# Fitting a nanobody to ribonuclease P protein component 2

The nanobody covers a surface of ribonuclease P protein component 2 where helices meet strands and loops, and where tryptophans lie among polar and charged side chains.

Target sequence: MKRKIRRERQRYILFKIIRDTSSSFSKNEFLNILWKTIWTYYGMKTANKIGLWLIDFNLEKNYGIIRCTHQTKEVMISALSLIRSIDKRRIIFSPIKTSGTIKKLKELIFKNKIKE

Starting nanobody: QVQLQESGGGLVQAGGSLRLSCAASGRTFFFFSRGWYRQAPGKEREFVATIFFGGSTDYADSVKGRFTISRDNAKNTVYLQMNSLKPEDTAVYYCAATFNGGADELRGPEGWDYWGQGTQVTVSS

The two are predicted to dock like this:
């Protein structure tokens, strides 16, 4: 079978990061616990269908944008919402908006609709 | 922080085999996607293979059936077994790692966060 060029509809999720201002963590720590949460609760077959892609990760403004497929949107929203800490640091990832385009989410950020 | 180091390259005759290794060192993050790319002189870096954490794989058509990617998650190491080597396989081989998924997009280099320094594979006729 020939390699497919992207056939699944993409969804982008803007999420807010809620944490103590003294708490910090890396992009890699976030992605590590996110993947672990996904396969713990949904298994590896589902994990392989997500097409996860971190588009933006900004600890100064406490937001991120992450990609998944349309079919796995609810899996991704649930996995983000299940995280309560990274290495005993209390951290909440709150999905704010989903969109079919990154542009719409960035417009929301630029209009200062996402507070620190 | 995270360093990827390839090994196992060298000179081999056409029809021969080589096994490349790529160890990740530094912080013990597990990466969802690990891959191999190669770059021949005067050409752009091209996709060779990807392996995902659960073991599913993706291969460039030019190597399918001849190359096998595998991973040892306990050692944080990936391997590329290259059989039936051809002179056209001559290149510097780079390993790569990312938390990004998406097999089609990972055929291009933009989604990969970490790259090794490369190891030379030379296949003589």
């Amino acid at each position: 079978m020939k390699r497919k060029i992207r056939r699944e509809r993409q969804r982008y999720i803007l999420f807010k990061i809620i944490r103590d201002t003294s708490s910090s963590f890396s992009k890699n720590e976030f992605l590590n616990i996110l993947w672990k949460t996904i396969w713990t609760y949904y298994g590896m077959k589902t994990a392989n269908k997500i097409g996860l892609w971190l588009i933006d990760f900004n600890l100064e403004k406490n937001y991120g944008i992450i990609r998944c497929t349309h079919q796995t949107k609810e899996v991704m929203i649930s996995a983000l919402s299940l995280i309560r800490s990274i290495d005993k640091r209390r951290i909440i990832f709150s999905p704010i908006k989903t969109s079919g385009t990154i542009k719409k989410l960035k417009e929301l950020i630029f209009k200062n609709k996402i507070k620190e | 922080q995270v360093q990827l180091q390839e090994s196992g390259g060298g000179l081999v005759q056409a029809g021969g085999s080589l096994r490349l290794s790529c160890a990740a060192s530094g912080r013990t993050f597990f990466f969802f996607s690990r891959g191999w790319y190669r770059q021949a002189p005067g050409k752009e870096r091209e996709f060779v293979a990807t392996i995902f954490f659960g073991g599913s794989t993706d291969y460039a058509d030019s190597v399918k059936g001849r190359f096998t990617i595998s991973r040892d998650n306990a050692k944080n190491t990936v391997y590329l077994q290259m059989n039936s080597l051809k002179p056209e396989d001559t290149a510097v081989y780079y390993c790569a790692a990312t938390f990004n998924g998406g097999a089609d997009e990972l055929r291009g280099p933009e989604g990969w966060d970490y790259w090794g320094q490369g190891t030379q594979v030379t296949v003589s006729s």

None of these binders has been made or assayed; all structures and binding effects are computed. Numbering runs sequentially along each chain, not by an antibody scheme. Each mutant is compared with the reference, the best design so far, and every substitution is in the binder.

## p.Leu106Phe

Could p.Leu106Phe give the binder a tighter hold on the target?

Prediction: No, a far looser hold. Leu106 in CDR3 rests against target Trp53, whereas the mutant has no reliably modelled pose. The larger, rigid ring may not fit where leucine does. The reference is unchanged.

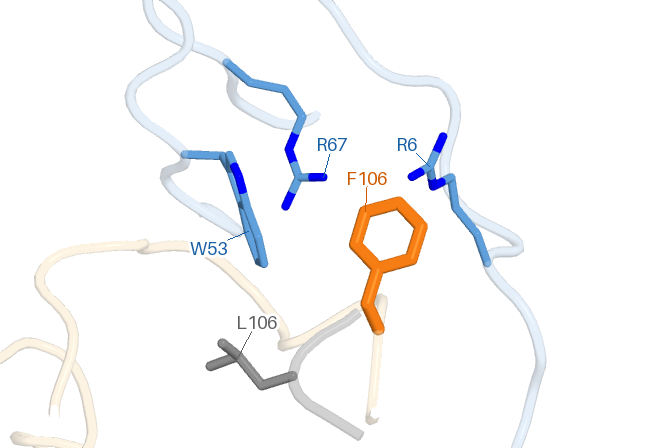
p.Leu106Phe overlaid on the reference pose, with the old side chain gray, the new one orange, and target Arg6, Trp53 and Arg67 blue. Here and below, any dashes link polar atoms that lie close in one sampled model; the description keeps to bonds found in a majority of the models.

## p.Arg107Asp

Does p.Arg107Asp make the binder–target association more or less stable?

Prediction: Much less stable. Arg107 in CDR3 has no consistent target partner, yet reversing its charge leaves the binder's placement uncertain. The contacts do not explain this loss. Arginine stays.

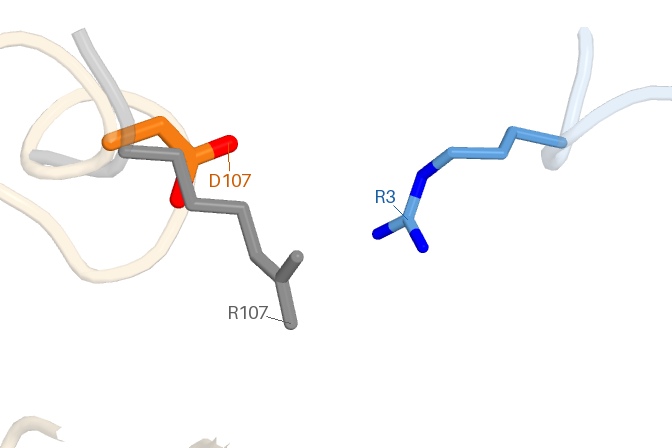
p.Arg107Asp with target Arg3.

## p.Asp113Tyr

Does p.Asp113Tyr raise, lower or preserve binding to the target?

Prediction: It lowers binding sharply. Asp113 in CDR3 forms a salt bridge with target Lys27, and the mutant cannot be placed with confidence. A bulky, neutral tyrosine cannot supply that charge pair, which may explain the drop. Aspartate is retained.

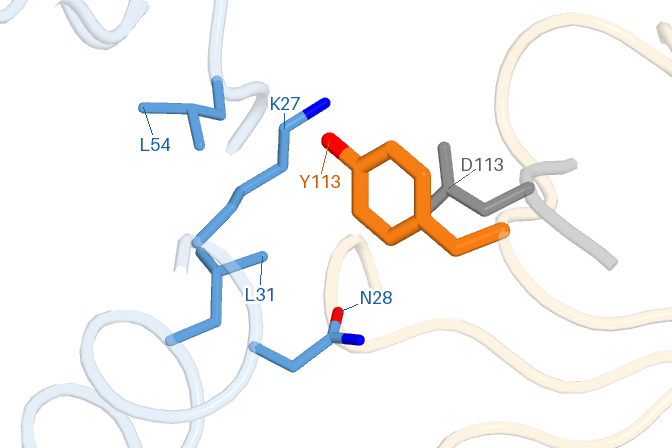
p.Asp113Tyr with target Lys27, Asn28, Leu31 and Leu54.

## p.Phe53Ile, p.Glu105Thr and p.Tyr114Gln

If built, would a mutant with p.Phe53Ile, p.Glu105Thr and p.Tyr114Gln beat the reference at binding?

Prediction: Probably not; it would fall far short. In the reference, Phe53 in CDR2 touches target Trp39 and Met44. In CDR3, Glu105 lies against target Trp53 and pairs with target Arg67, while Tyr114 hydrogen-bonds to target Asn28. With two rings and a charge gone, no dependable pose emerges. No single substitution can be blamed, and none is kept.

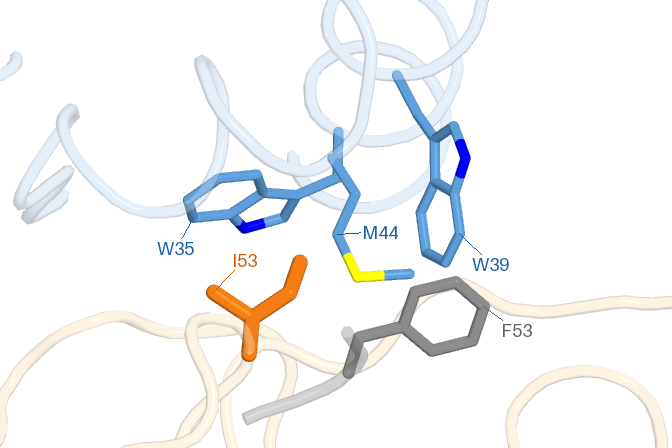
p.Phe53Ile with target Trp35, Trp39 and Met44.

## p.Gly111Leu

Is p.Gly111Leu harmful or helpful to the complex?

Prediction: Very harmful. Gly111 in CDR3 only grazes target Trp53, and the mutant's binding geometry is unresolved. The loop may need glycine's flexibility or small size here. Glycine remains.

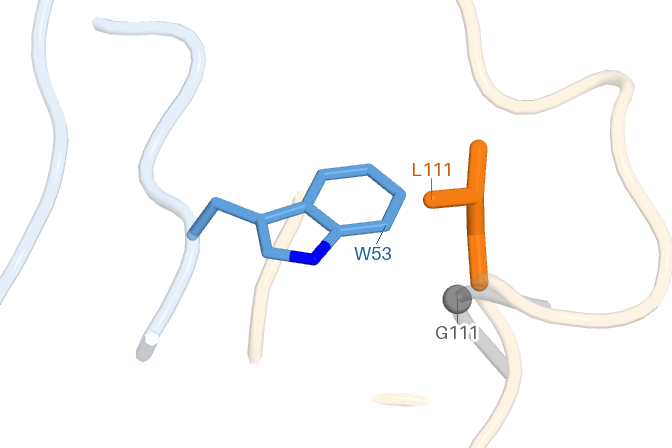
p.Gly111Leu overlaid on the reference pose, with target Trp53.

## p.Gly101Ala

With p.Gly101Ala, in which direction does binding move, if any?

Prediction: Upward; binding improves. Ala101 in CDR3 keeps glycine's backbone-to-backbone hydrogen bond with target Leu52. It adds packing against target Trp35 and Gly51, and a backbone hydrogen bond to target Arg67. The methyl group plausibly fills a small gap and steadies the loop.

CDR1 contacts shift too. Binder Phe31 gains target Trp35, Lys36 and Trp39, while binder Phe29 loses target Glu29 and binder Phe32 loses target Trp35 and Ala47. This mutant becomes the reference.

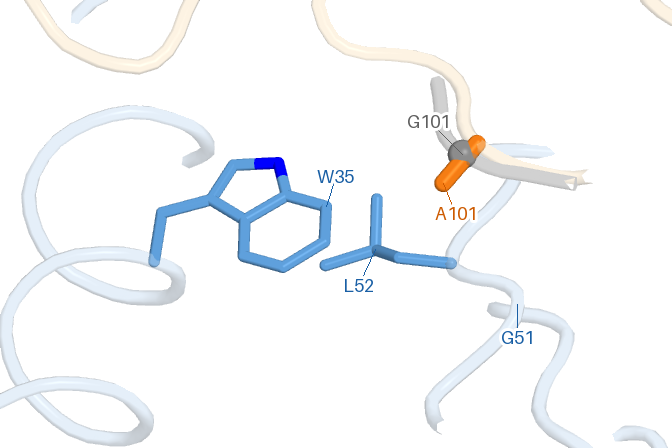
p.Gly101Ala with target Trp35, Gly51 and Leu52.

## p.Phe99Leu

Could p.Phe99Leu tighten the binder's hold on the target?

Prediction: Yes, a tighter hold. Like phenylalanine, Leu99 in CDR3 nestles against target Asn28, Leu31 and Trp35, and its backbone hydrogen-bonds to that tryptophan. Its contact with target Asn32 disappears, as does the one between binder Ala101 and target Gly51. No new contact explains the gain, though leucine may fit the helix with less strain. The substitution is carried forward.

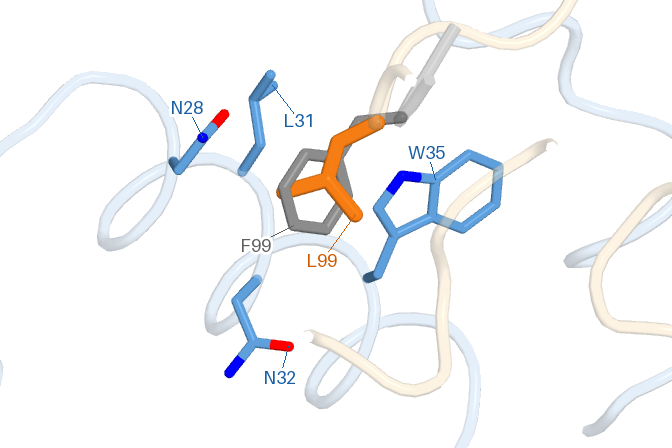
p.Phe99Leu with target Asn28, Leu31, Asn32 and Trp35.

## p.Glu105Phe

Does p.Glu105Phe make the association more or less stable?

Prediction: Far less stable. Phe105 in CDR3 still meets target Trp53 and lies against target Arg67, but glutamate's salt bridge to that arginine is gone. So is the backbone hydrogen bond to it from binder Ala101. Packing apparently cannot replace the charge, and the reference keeps glutamate.

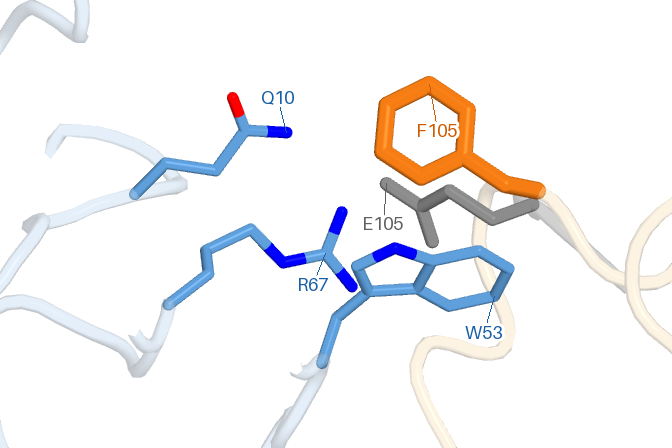
p.Glu105Phe with target Gln10, Trp53 and Arg67.

## p.Ser56Arg, p.Asn100Gln and p.Gly102Asp

Together, do p.Ser56Arg, p.Asn100Gln and p.Gly102Asp raise, lower or preserve binding?

Prediction: They raise it. In CDR3, Gly102 only skims target Trp53 and Arg67, whereas Asp102 presses on that tryptophan and forms salt bridges with target Arg7 and Arg67. Binder Gln100 keeps asparagine's contact with target Trp53 and its hydrogen bond to the backbone of target Leu54. In CDR2, Arg56 brushes target Asn48, where serine has no stable contact.

Elsewhere, binder Leu99 gains target Asn32 and binder Glu105 adds packing against target Arg67, while binder Ala101 loses its hydrogen bond to that arginine. An acid seems well suited to this basic patch, but this mutant alone cannot apportion credit. All three substitutions enter the reference.

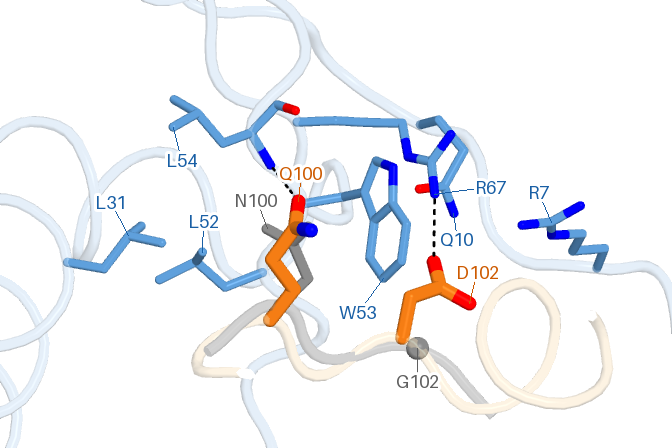
p.Asn100Gln and p.Gly102Asp with target residues including Arg7, Trp53, Leu54 and Arg67.

## p.Phe31Trp

Assuming the p.Phe31Trp mutant were built, would it bind better than the reference?

Prediction: Probably not; it would fall short. Trp31 in CDR1 retains phenylalanine's packing with target Trp35, Lys36 and Trp39, and adds both packing and a hydrogen bond with target Asn32. The contacts do not account for the decline; perhaps the larger ring crowds the site. Phenylalanine stays.

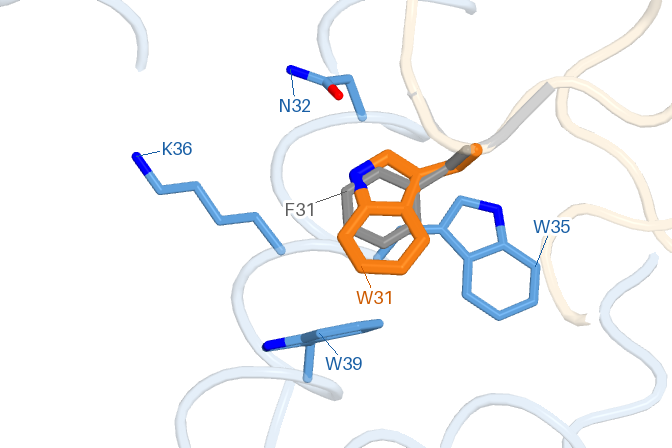
p.Phe31Trp with target Asn32, Trp35, Lys36 and Trp39.

## p.Phe53Met

Is p.Phe53Met harmful or helpful to the complex?

Prediction: Harmful. In the current reference, Phe53 in CDR2 covers target Trp35, Ala47 and Asn48. Methionine reaches only the tryptophan, which binder Leu99 also picks up as a packing partner. A flexible chain probably covers this patch less well than a flat ring. The mutant is set aside.

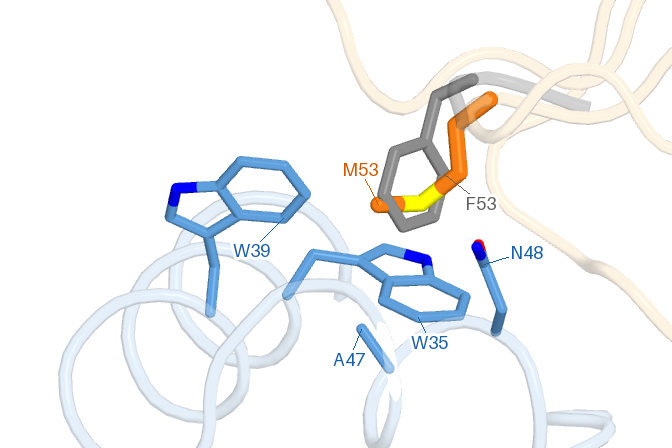
p.Phe53Met with target Trp35, Trp39, Ala47 and Asn48.

## p.Asp102Asn

Which way, if any, does p.Asp102Asn shift binding?

Prediction: Downward; binding deteriorates. Asn102 in CDR3 still touches target Trp53 but lacks the salt bridges to target Arg7 and Arg67. Because the amide is nearly the same shape as the acid, this comparison suggests that the charge itself matters. Aspartate is kept.

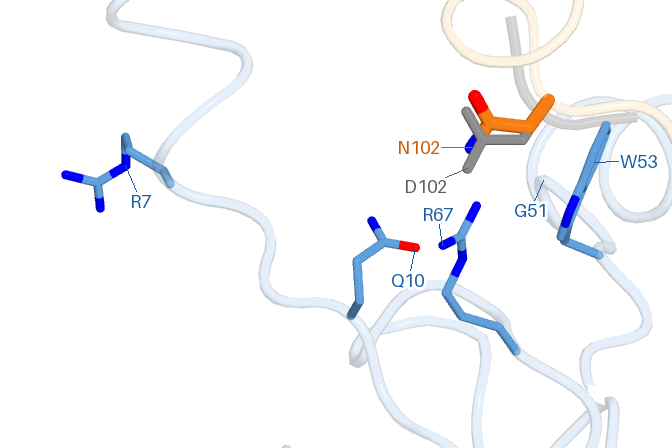
p.Asp102Asn with target residues including Arg7, Trp53 and Arg67.

## p.Gly55His

Could p.Gly55His give the binder a tighter hold?

Prediction: No, the hold stays similar. Neither glycine nor histidine at this CDR2 position makes lasting contact with the target, so the added ring presumably has little to act on. The reference stands.

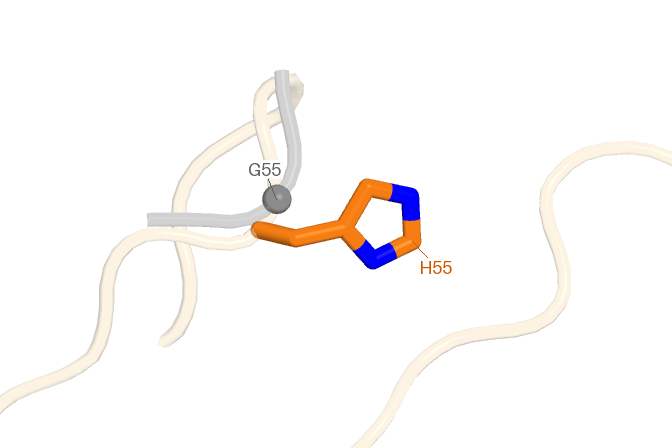
p.Gly55His, with no target residue near enough to draw.

## p.Leu106Lys

Does p.Leu106Lys leave the association more or less stable?

Prediction: Much less stable. Lys106 in CDR3 gives up leucine's contact with target Trp53 and finds no steady replacement. Binder Glu105 also loses that tryptophan, binder Leu99 loses target Asn32, and binder Asp102 loses its salt bridge to target Arg7. Together with p.Leu106Phe, this suggests that the position needs a nonpolar side chain of moderate size. Leucine remains.

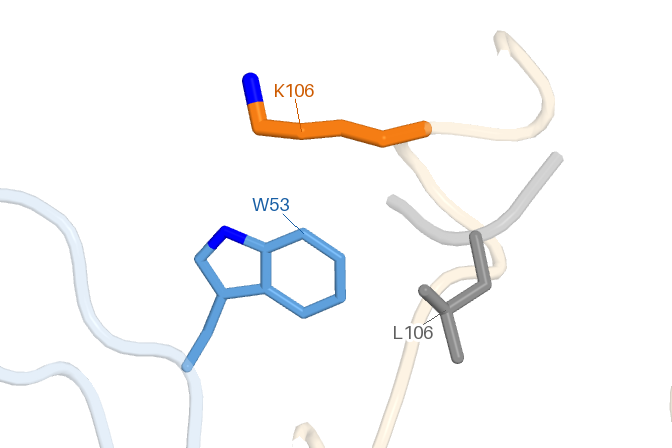
p.Leu106Lys with target Trp53, the reference binder overlaid on the mutant's pose.

## p.Phe31Val

Does p.Phe31Val raise, lower or preserve binding?

Prediction: It lowers binding greatly. Val31 in CDR1 touches target Trp35 but no longer reaches target Lys36 or Trp39. Binder Phe53 gains target Met44, the backbone of binder Gly54 hydrogen-bonds to target Asn48, and binder Asp102 trades its salt bridge with target Arg7 for one with target Arg6. Valine seems too short and tryptophan possibly too large, and phenylalanine is retained.

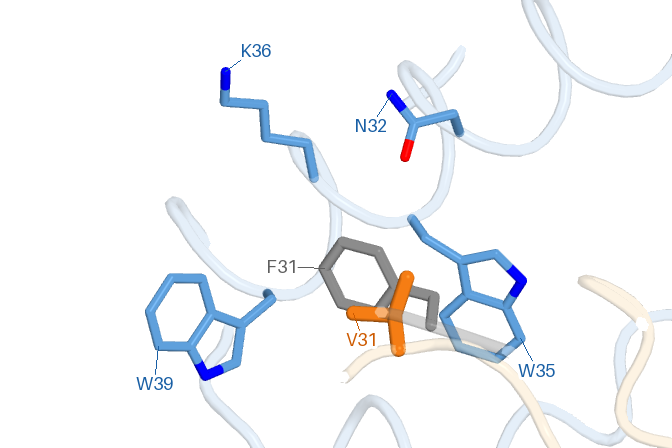
p.Phe31Val with target Asn32, Trp35, Lys36 and Trp39.

## p.Glu105Ile

If built, would the p.Glu105Ile mutant beat the reference at binding?

Prediction: Probably not; it would trail by a wide margin. Ile105 in CDR3 preserves packing with target Trp53 and Arg67 but cannot form the salt bridge to the arginine. As with p.Glu105Phe, the missing charge is the likely cause. Glutamate stays.

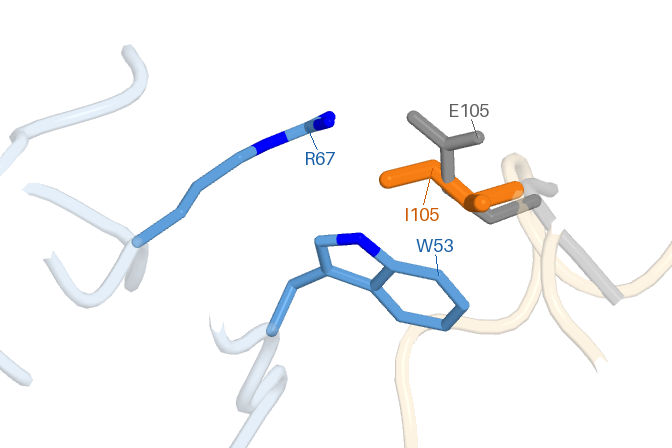
p.Glu105Ile with target Trp53 and Arg67.

## The final design and what the target favors

The best design carries p.Ser56Arg, p.Phe99Leu, p.Asn100Gln, p.Gly101Ala and p.Gly102Asp. It is predicted to bind far better than the starting nanobody, through a confidently modelled interface.

Final sequence: QVQLQESGGGLVQAGGSLRLSCAASGRTFFFFSRGWYRQAPGKEREFVATIFFGGRTDYADSVKGRFTISRDNAKNTVYLQMNSLKPEDTAVYYCAATLQADADELRGPEGWDYWGQGTQVTVSS

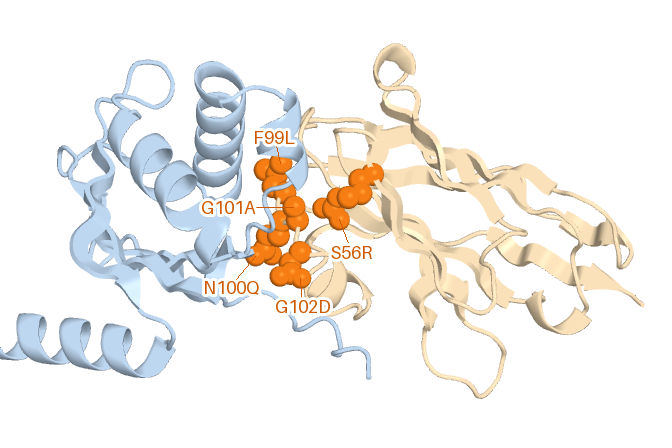
The final complex, with the target pale blue, the binder pale orange and side chains that differ from the start as orange spheres.

The predictions favor a binder led by an acidic CDR3. Its Asp102 pairs with target Arg7 and Arg67, its Glu105 with target Arg67, and its Asp113 with target Lys27. Binder Asp104 also pairs with target Arg7, and CDR1's Arg27 with target Glu29, though no mutant probes either.

For packing, they favor fit over bulk. In CDR3, that means leucine at 99 against the helix, alanine at 101 beside target Trp35, and leucine at 106 on target Trp53, with binder Gln100 and Ala101 hydrogen-bonding to the target's backbone. Phenylalanines at binder positions 31 and 53 cover the surface around target Trp35.

The predictions argue against neutralizing binder positions 102, 105 or 113, resizing the side chain at 31, trading the ring at 53 for methionine, or placing a ring or positive charge at 106. They also favor keeping binder Arg107 and Gly111, which appear to matter despite having little or no contact with the target.